Interviewer: The starting design is a 66-residue minibinder: SMRPMREELAELLDNDKTARELFNELVRYLREAAAARGAGDKEAMKKARDKAQELLDKLIEEFANQ

Its target is a bacterial rhodanese-like domain-containing protein: MNFVKNLTLSQVNSMIETLIQEMNLDQVYQAFQTPPENTVFLDIRRPEEWAEGVIPGAETIRLNNLNQVLEKLDKSKTYIVICRSGFRSEIACQEMAEAGFKNLFNFADGMLAWYEKGYPTAQVNT

In silico complex, binder last:
Amino acid sequence: MNFVKNLTLSQVNSMIETLIQEMNLDQVYQAFQTPPENTVFLDIRRPEEWAEGVIPGAETIRLNNLNQVLEKLDKSKTYIVICRSGFRSEIACQEMAEAGFKNLFNFADGMLAWYEKGYPTAQVNT
Amino acid sequence: SMRPMREELAELLDNDKTARELFNELVRYLREAAAARGAGDKEAMKKARDKAQELLDKLIEEFANQ
């Protein structure tokens, strides 16, 4: 972790300045059961993590590729952004917000909570 | 740029419980410092910032050479 050794309070403060709305496990599960209009579940984990299963119907775009495809995503949609425990997905939300996305929710409990609860998962095909 | 730093830090925090706990406390003190600054309480602001710095130093010491 080369850059961690140079991390400053100013940089940390900059990373947490954007307030991102959060959804907990119950809220995300309710949205899964009754999807709101124009809503996308977006899993930004690494491909090897998708092998354990994703929320059914989720789009999968790993975090380090996200910025390259932001222009192709529909900014008018609502995105529930997903990672393992909410930290990578919060960063993804901040990058998307900087790019003009307005309707973003961070799944704060992440796939760890989803798996622990035993909720449905799907395999990524192709 | 800040993107590689944010991505690498977020990866650490998602995968390491000790790092997560340290960072959450760090953020709490940063928010406490911001609140104290808004209230005009310079002593409380400085105290909260010093605590945040201590936690950041610990995070760096424990994880910088991985």

How do they fit together?

Designer: Every structure and binding outcome here comes from prediction, with nothing measured in an assay. The binder has three helices. On the first, Met2, Met5 and Leu9 gather around target Met15, Ala10 and Leu13 meet target Phe87, and Asp14 pairs with target Arg88. The second lays hydrophobic side chains over target Val12 and Ile16, and the third rests against target Lys5 and Leu7 through Leu9.

Interviewer: Is glutamate in place of the binder's Pro4 a neutral change for binding?

Designer: No, it's predicted to be detrimental. Proline, on the first helix, only grazes target Phe3, while glutamate lies against it. New polar contacts form elsewhere, but binder Leu9 leaves target Leu7 and binder Glu11 loses its salt bridge to target Arg46. Those losses may outweigh the gains, and the starting design remains the current lead.

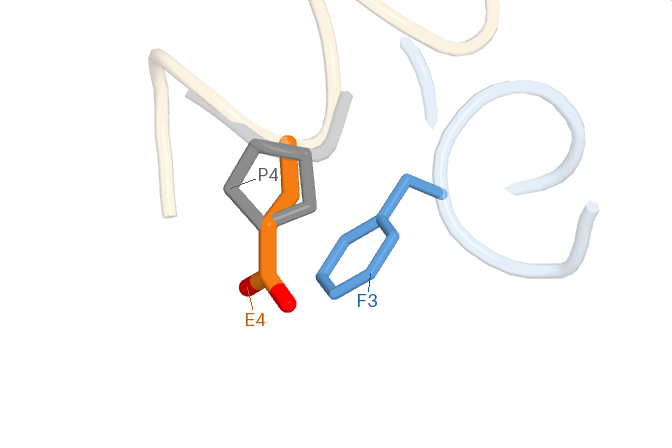
Glutamate (orange) in place of Pro4 (gray) beside target Phe3 (blue), with the old binder laid onto the new pose. The close-ups each come from a single predicted structure, whose polar contacts are dashed; only those that persist from model to model count as bonds in the text.

Interviewer: Which way does affinity move with alanine in place of Arg20?

Designer: Downward, in the prediction. Arginine reaches from the second helix to the ring of target Phe87, and alanine is too short to keep any steady contact. Binder Glu11 also loses its salt bridge to target Arg88, so the long side chain may support that whole patch.

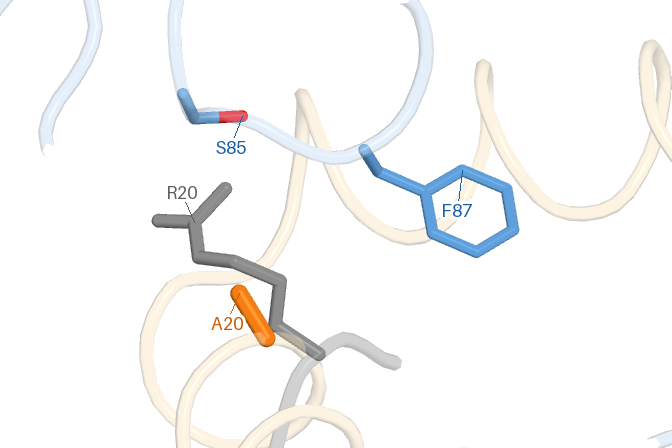
Alanine in place of Arg20, with target Ser85 and Phe87.

Interviewer: Does leucine in place of Met2, with glutamate in place of Gln53, weaken binding?

Designer: Yes, it's expected to. Methionine lies against target Met15, whereas the shorter, branched leucine just brushes target Ser14. On the third helix, glutamate keeps little of glutamine's contact with target Leu9. Either loss of packing could be responsible.

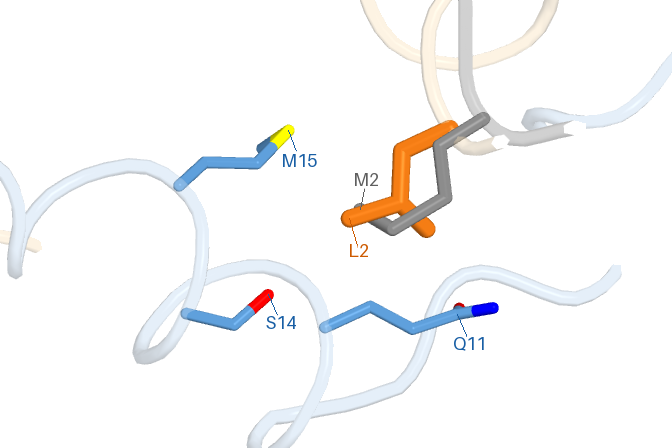
Leucine in place of Met2, with target Gln11, Ser14 and Met15.

Interviewer: Would the design bind better or worse with methionine in place of Arg6 and glutamate in place of Asp50?

Designer: Better, by prediction, and this variant becomes the current lead. Binder position 6 touches target Met15 and Ile91 before and after, and an uncharged methionine plausibly suits those hydrophobic neighbours better. Position 50, on the third helix, has no lasting target contact either way, though neither change is tested alone.

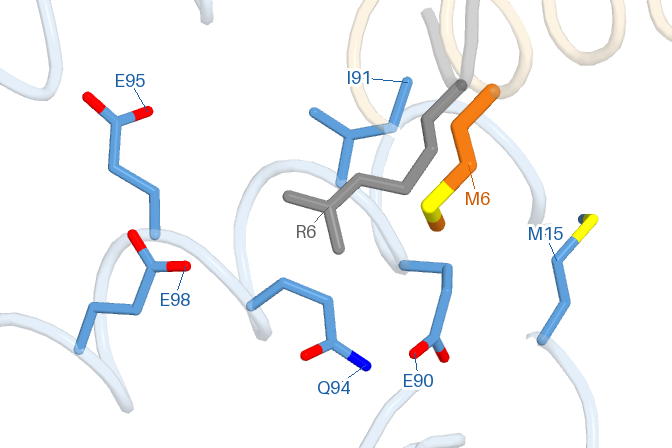
Methionine in place of Arg6, with target residues including Met15 and Ile91.

Interviewer: Is the variant with tyrosine in place of Arg3 and aspartate in place of Asn15 worse at binding than the current lead?

Designer: Yes, it's modelled as worse. Tyrosine hydrogen-bonds to target Glu98 but gives up arginine's salt bridge to target Glu95 and its contact with Ile91. Aspartate loses asparagine's faint touch on target Arg84. Removing a positive charge beside acidic residues may be part of the cost.

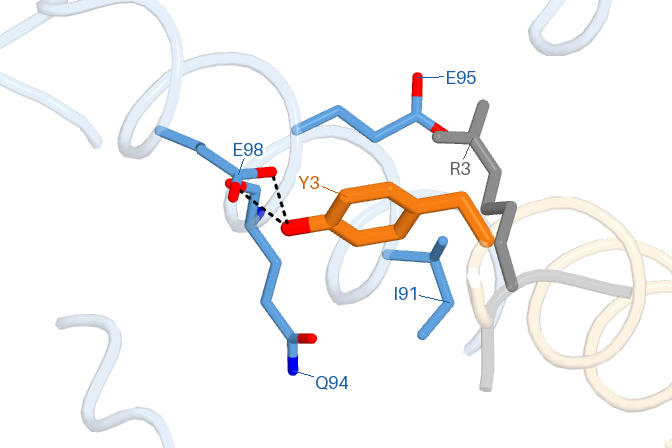
Tyrosine in place of Arg3, with target Ile91, Gln94, Glu95 and Glu98.

Interviewer: Is lysine in place of Asn24 neutral as far as binding goes?

Designer: No, it's predicted to be beneficial, and it joins the current lead. Asparagine, on the second helix, skims target Phe87, while lysine has no steady partner, so the benefit may be indirect. Binder Leu9 now reaches target Phe87, and binder Arg31 meets target Leu19 and hydrogen-bonds to the backbone of target Ile16.

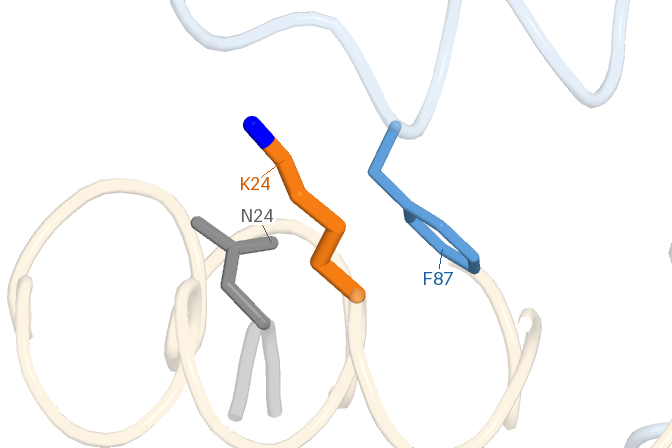
Lysine in place of Asn24, with target Phe87.

Interviewer: Where does affinity go with tryptophan in place of Leu12 and methionine in place of Val27?

Designer: Computed affinity goes down. Both larger side chains keep the same partners, target Val4 for position 12 and target Ile16 for position 27. Contacts shift along the first helix, however, with binder Met5 leaving target Leu7 and Gln11. The extra bulk may alter how that helix sits.

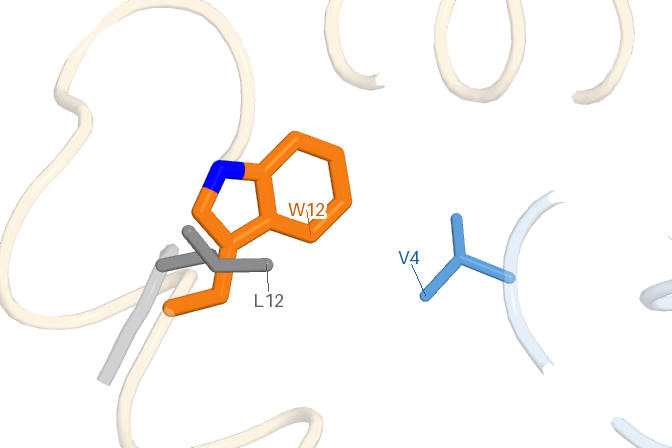
Tryptophan in place of Leu12, with target Val4.

Interviewer: On the current lead, does glutamate in place of Pro4 weaken binding?

Designer: No, predicted binding looks unaffected, and proline stays. Here proline already rests on target Phe3, and glutamate does likewise with nothing else rearranged. The earlier penalty therefore seems to depend on the surrounding design.

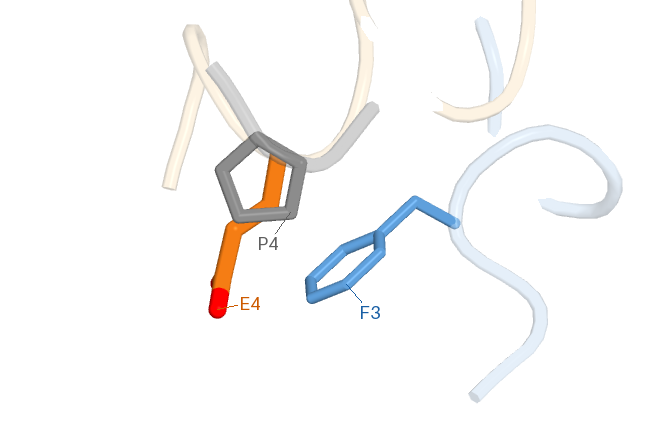
Glutamate in place of Pro4, with target Phe3.

Interviewer: Would binding be better or worse with histidine in place of Arg20 and isoleucine in place of Phe63?

Designer: Much worse, the prediction says. Arginine by now only skirts target Ser85 and Leu112, while histidine hydrogen-bonds to the Ser85 backbone. Isoleucine, on the third helix, keeps phenylalanine's contact with target Val4. Binder Asp14 comes away from target Arg84, but the contacts don't explain so large a drop.

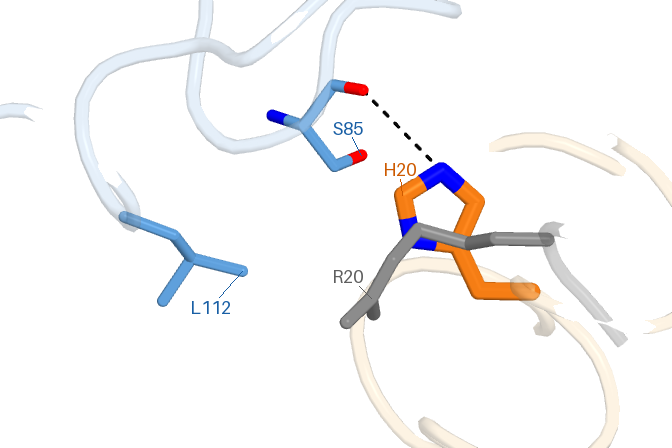
Histidine in place of Arg20, with target Ser85 and Leu112.

Interviewer: Is the variant with phenylalanine in place of Leu12 a worse binder than the current lead?

Designer: No, they're predicted to be comparable, so leucine stays. Either hydrophobic side chain covers target Val4. Binder Arg31 loses its backbone bond to target Ile16, while binder Arg20 regains target Phe87 and binder Arg3 regains target Ile91, so the shifts may cancel.

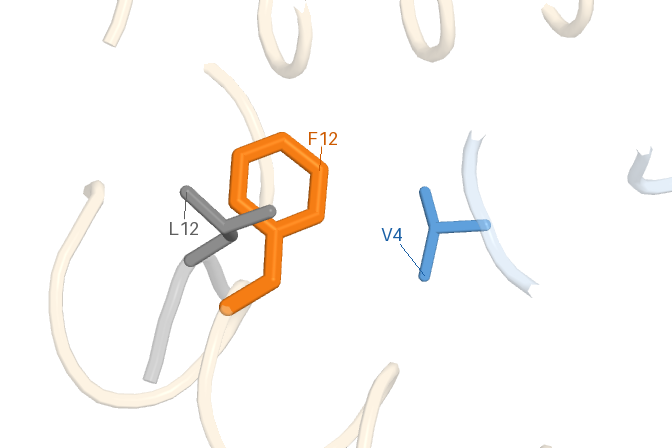
Phenylalanine in place of Leu12, with target Val4.

Interviewer: Are glutamate in place of Arg49 and leucine in place of Ala64 neutral together?

Designer: No, they improve modelled binding, and both enter the current lead. They sit on the third helix, where position 49 only grazes target Leu9 with either charge. Leucine just reaches target Lys5, which alanine doesn't. Binder Phe63 gains target Asn2, while binder Leu12 loses target Val4. These modest differences don't reveal which change helps.

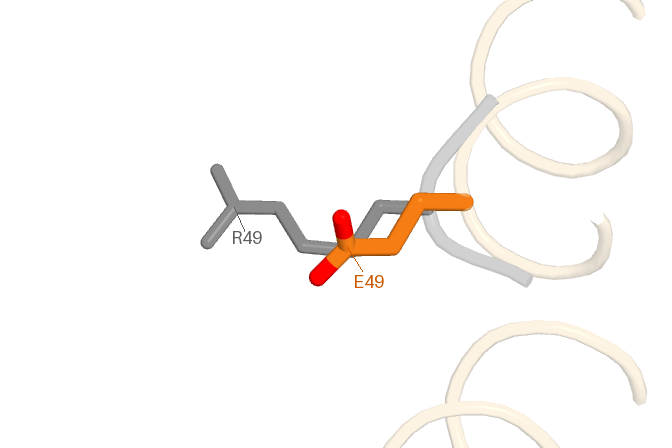
Glutamate in place of Arg49, with no target residue near enough to draw.

Interviewer: Which direction does affinity take with threonine in place of Glu8 and valine in place of Ala52?

Designer: Sharply downward in the prediction, which no longer places the binder reliably. In the current lead, Glu8 hydrogen-bonds to the backbone of target Phe3 and Val4, and Ala52 sits against target Leu9. Threonine may be too short for those bonds, or valine too bulky for that spot, but there is no trustworthy pose to check.

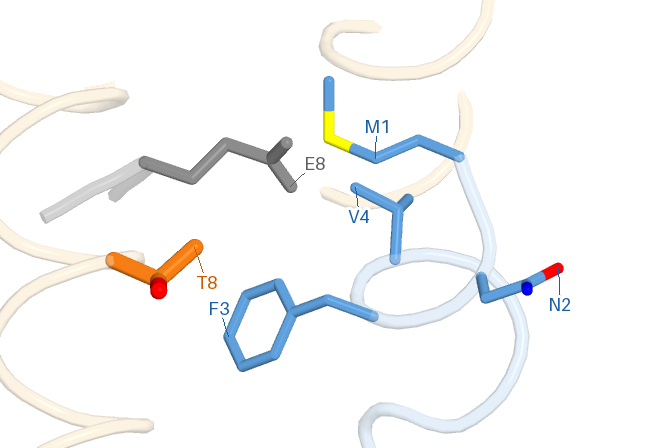
Threonine in place of Glu8, with target Met1 through Val4.

Interviewer: Does methionine in place of Arg31, with asparagine in place of Gln53, weaken binding?

Designer: Yes, greatly, as modelled. From the second helix, Arg31 hydrogen-bonds to the backbone of target Ile16 and Thr18 and lies against Leu19. Methionine cannot donate those bonds and scarcely reaches Ile16. Asparagine keeps glutamine's contact with target Leu9, so the arginine is the likelier loss.

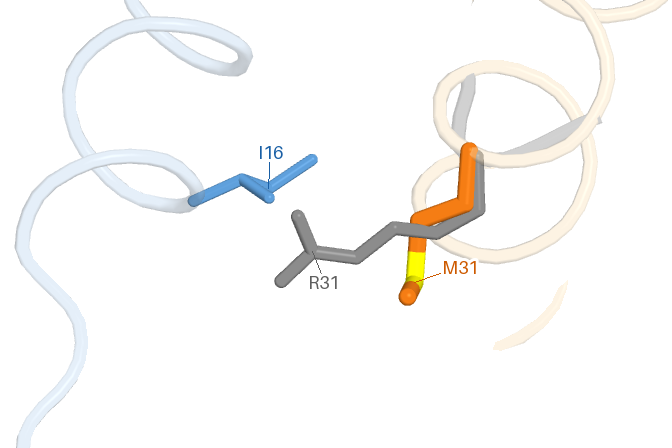
Methionine in place of Arg31 near target Ile16, with the old binder overlaid on the new pose.

Interviewer: Would it bind better or worse with aspartate in place of both Glu7 and Arg31?

Designer: Far worse, by prediction. Binder position 7 loses only a glancing contact with target Asn64, but position 31 loses its whole hold on target Ile16, Thr18 and Leu19. A short, negative side chain is a poor partner for backbone carbonyls, which probably matters here.

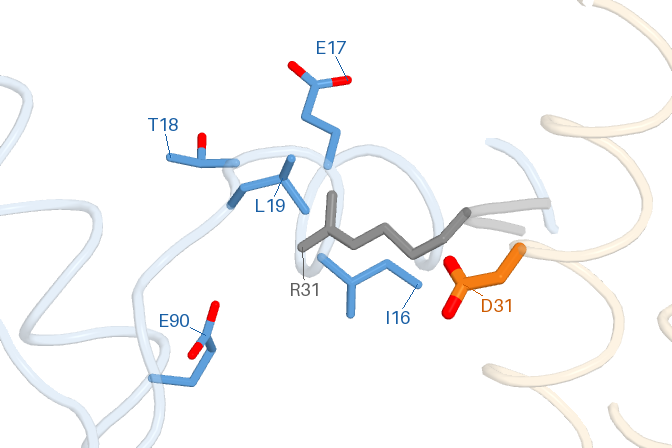
Aspartate in place of Arg31, with target Ile16 through Leu19 and Glu90.

Interviewer: Is the variant with glutamate in place of Asp14 worse at binding than the current lead?

Designer: Yes, it's computed to be much worse. Aspartate hydrogen-bonds to target Ser85 and forms a salt bridge with target Arg88. Glutamate still bonds to Ser85 and touches Arg88, but the bridge disappears, and binder Arg31 lets go of target Ile16. The charge is unchanged, so the extra length seems to spoil the fit.

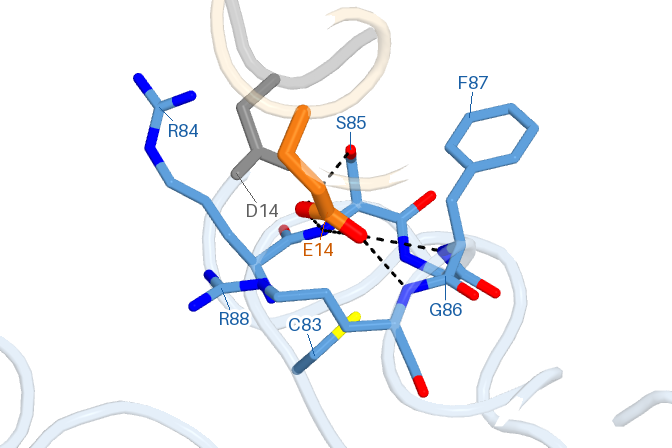
Glutamate in place of Asp14, with target Cys83 through Arg88.

Interviewer: Is glutamine in place of Met2, with glycine in place of Ile60, neutral for binding?

Designer: No, it's predicted to be highly detrimental. Polar glutamine keeps little of methionine's packing against target Gln11 and Met15. Glycine nearly abandons isoleucine's contact with target Lys5 and may also loosen the third helix. Both could contribute.

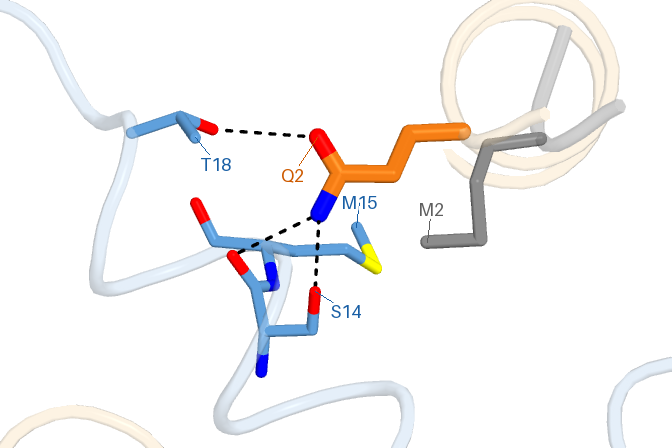
Glutamine in place of Met2 near target Ser14, Met15 and Thr18, with the old binder overlaid on the new pose.

Interviewer: Which way does affinity move with phenylalanine in place of Arg31?

Designer: Predicted affinity falls steeply. The ring still lies against target Ile16, but it cannot hydrogen-bond to the backbone there and loses target Leu19. As a lone change, this suggests that hydrophobic bulk cannot replace arginine's reach and polar tip.

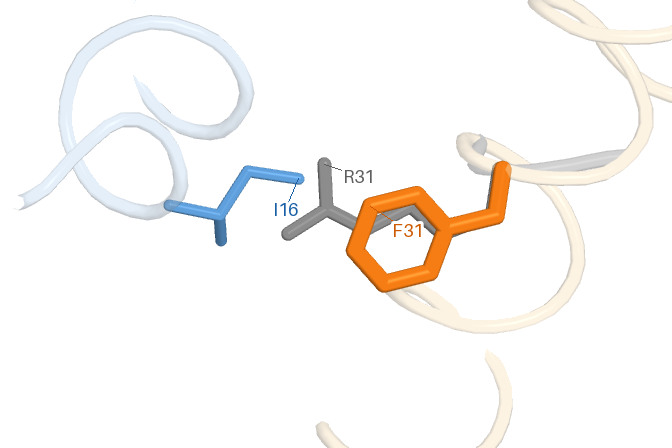
Phenylalanine in place of Arg31 near target Ile16, with the old binder overlaid on the new pose.

Interviewer: Does phenylalanine in place of Met2, with alanine in place of Leu56, weaken binding?

Designer: Yes, the expected loss is large. Phenylalanine keeps target Met15 but loses Gln11. Binder Leu56 spans target Leu7, Thr8 and Leu9, whereas alanine hardly reaches even Leu9. That lost hydrophobic cover is a plausible cause, though the changes can't be separated.

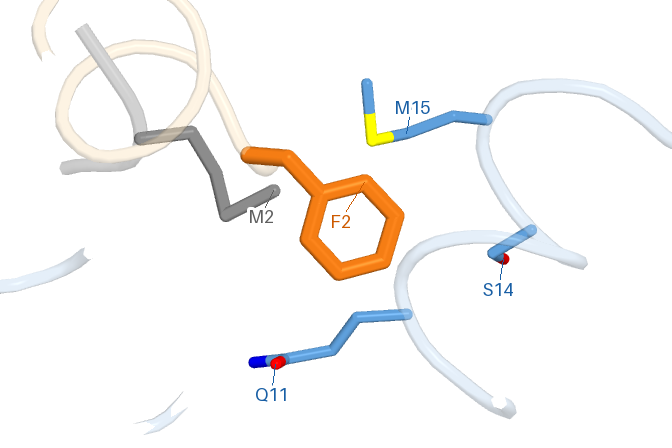
Phenylalanine in place of Met2, with target Gln11, Ser14 and Met15.

Interviewer: Would binding be better or worse with asparagine in place of Leu13 and methionine in place of Arg31?

Designer: Far worse, as modelled. Asparagine still touches target Phe87, but offers the ring a polar amide where leucine offers hydrocarbon. Methionine settles against target Thr18 and Leu19 without arginine's backbone bonds, again suggesting that packing alone is insufficient there.

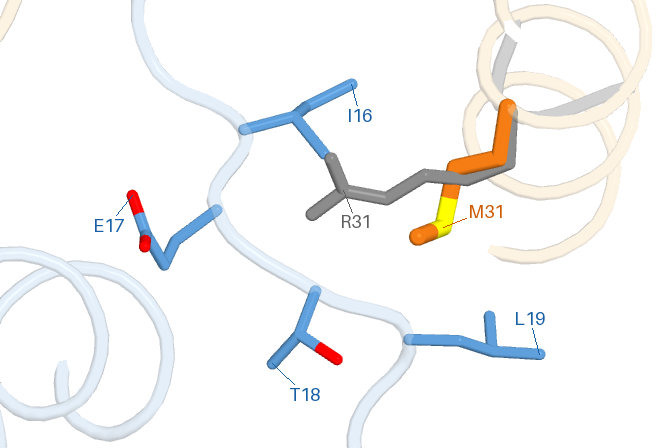
Methionine in place of Arg31 near target Ile16 through Leu19, with the old binder overlaid on the new pose.

Interviewer: Which design comes out best overall?

Designer: The one carrying Met6, Lys24, Glu49, Glu50 and Leu64. It is predicted to bind far better than the start, with a confidently modelled interface. Its sequence is: SMRPMMEELAELLDNDKTARELFKELVRYLREAAAARGAGDKEAMKKAEEKAQELLDKLIEEFLNQ

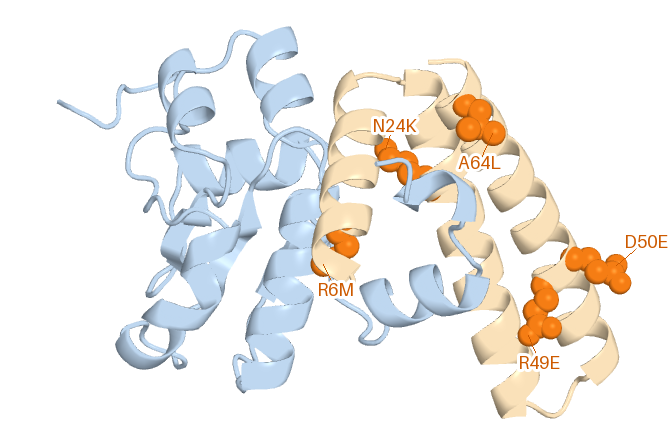
The final complex, with the target pale blue, the binder pale orange and side chains that differ from the start as orange spheres.

Interviewer: What does this target want from a binder?

Designer: The predictions favor a broad hydrophobic face. Binder Met2, Met5, Met6 and Leu9 surround target Met15, binder Leu13 and Phe23 meet target Phe87, and the second helix covers target Val12 and Ile16. Binder Ala52, Leu56, Ile60 and Phe63 follow the target's N-terminal stretch.

Around that face, they favor polar side chains of particular lengths: aspartate at 14 for target Ser85 and Arg88, arginine at 31 for the backbone of target Ile16 and Thr18, and probably glutamate at 8 for the backbone of target Phe3 and Val4. They also favor keeping binder Arg20, despite its faint contacts in later designs.

They disfavor lengthening Asp14 or making position 31 hydrophobic or acidic. On the less certain evidence of paired changes, they also disfavor replacing Met2 or Arg3 and shrinking Leu56 or Ile60.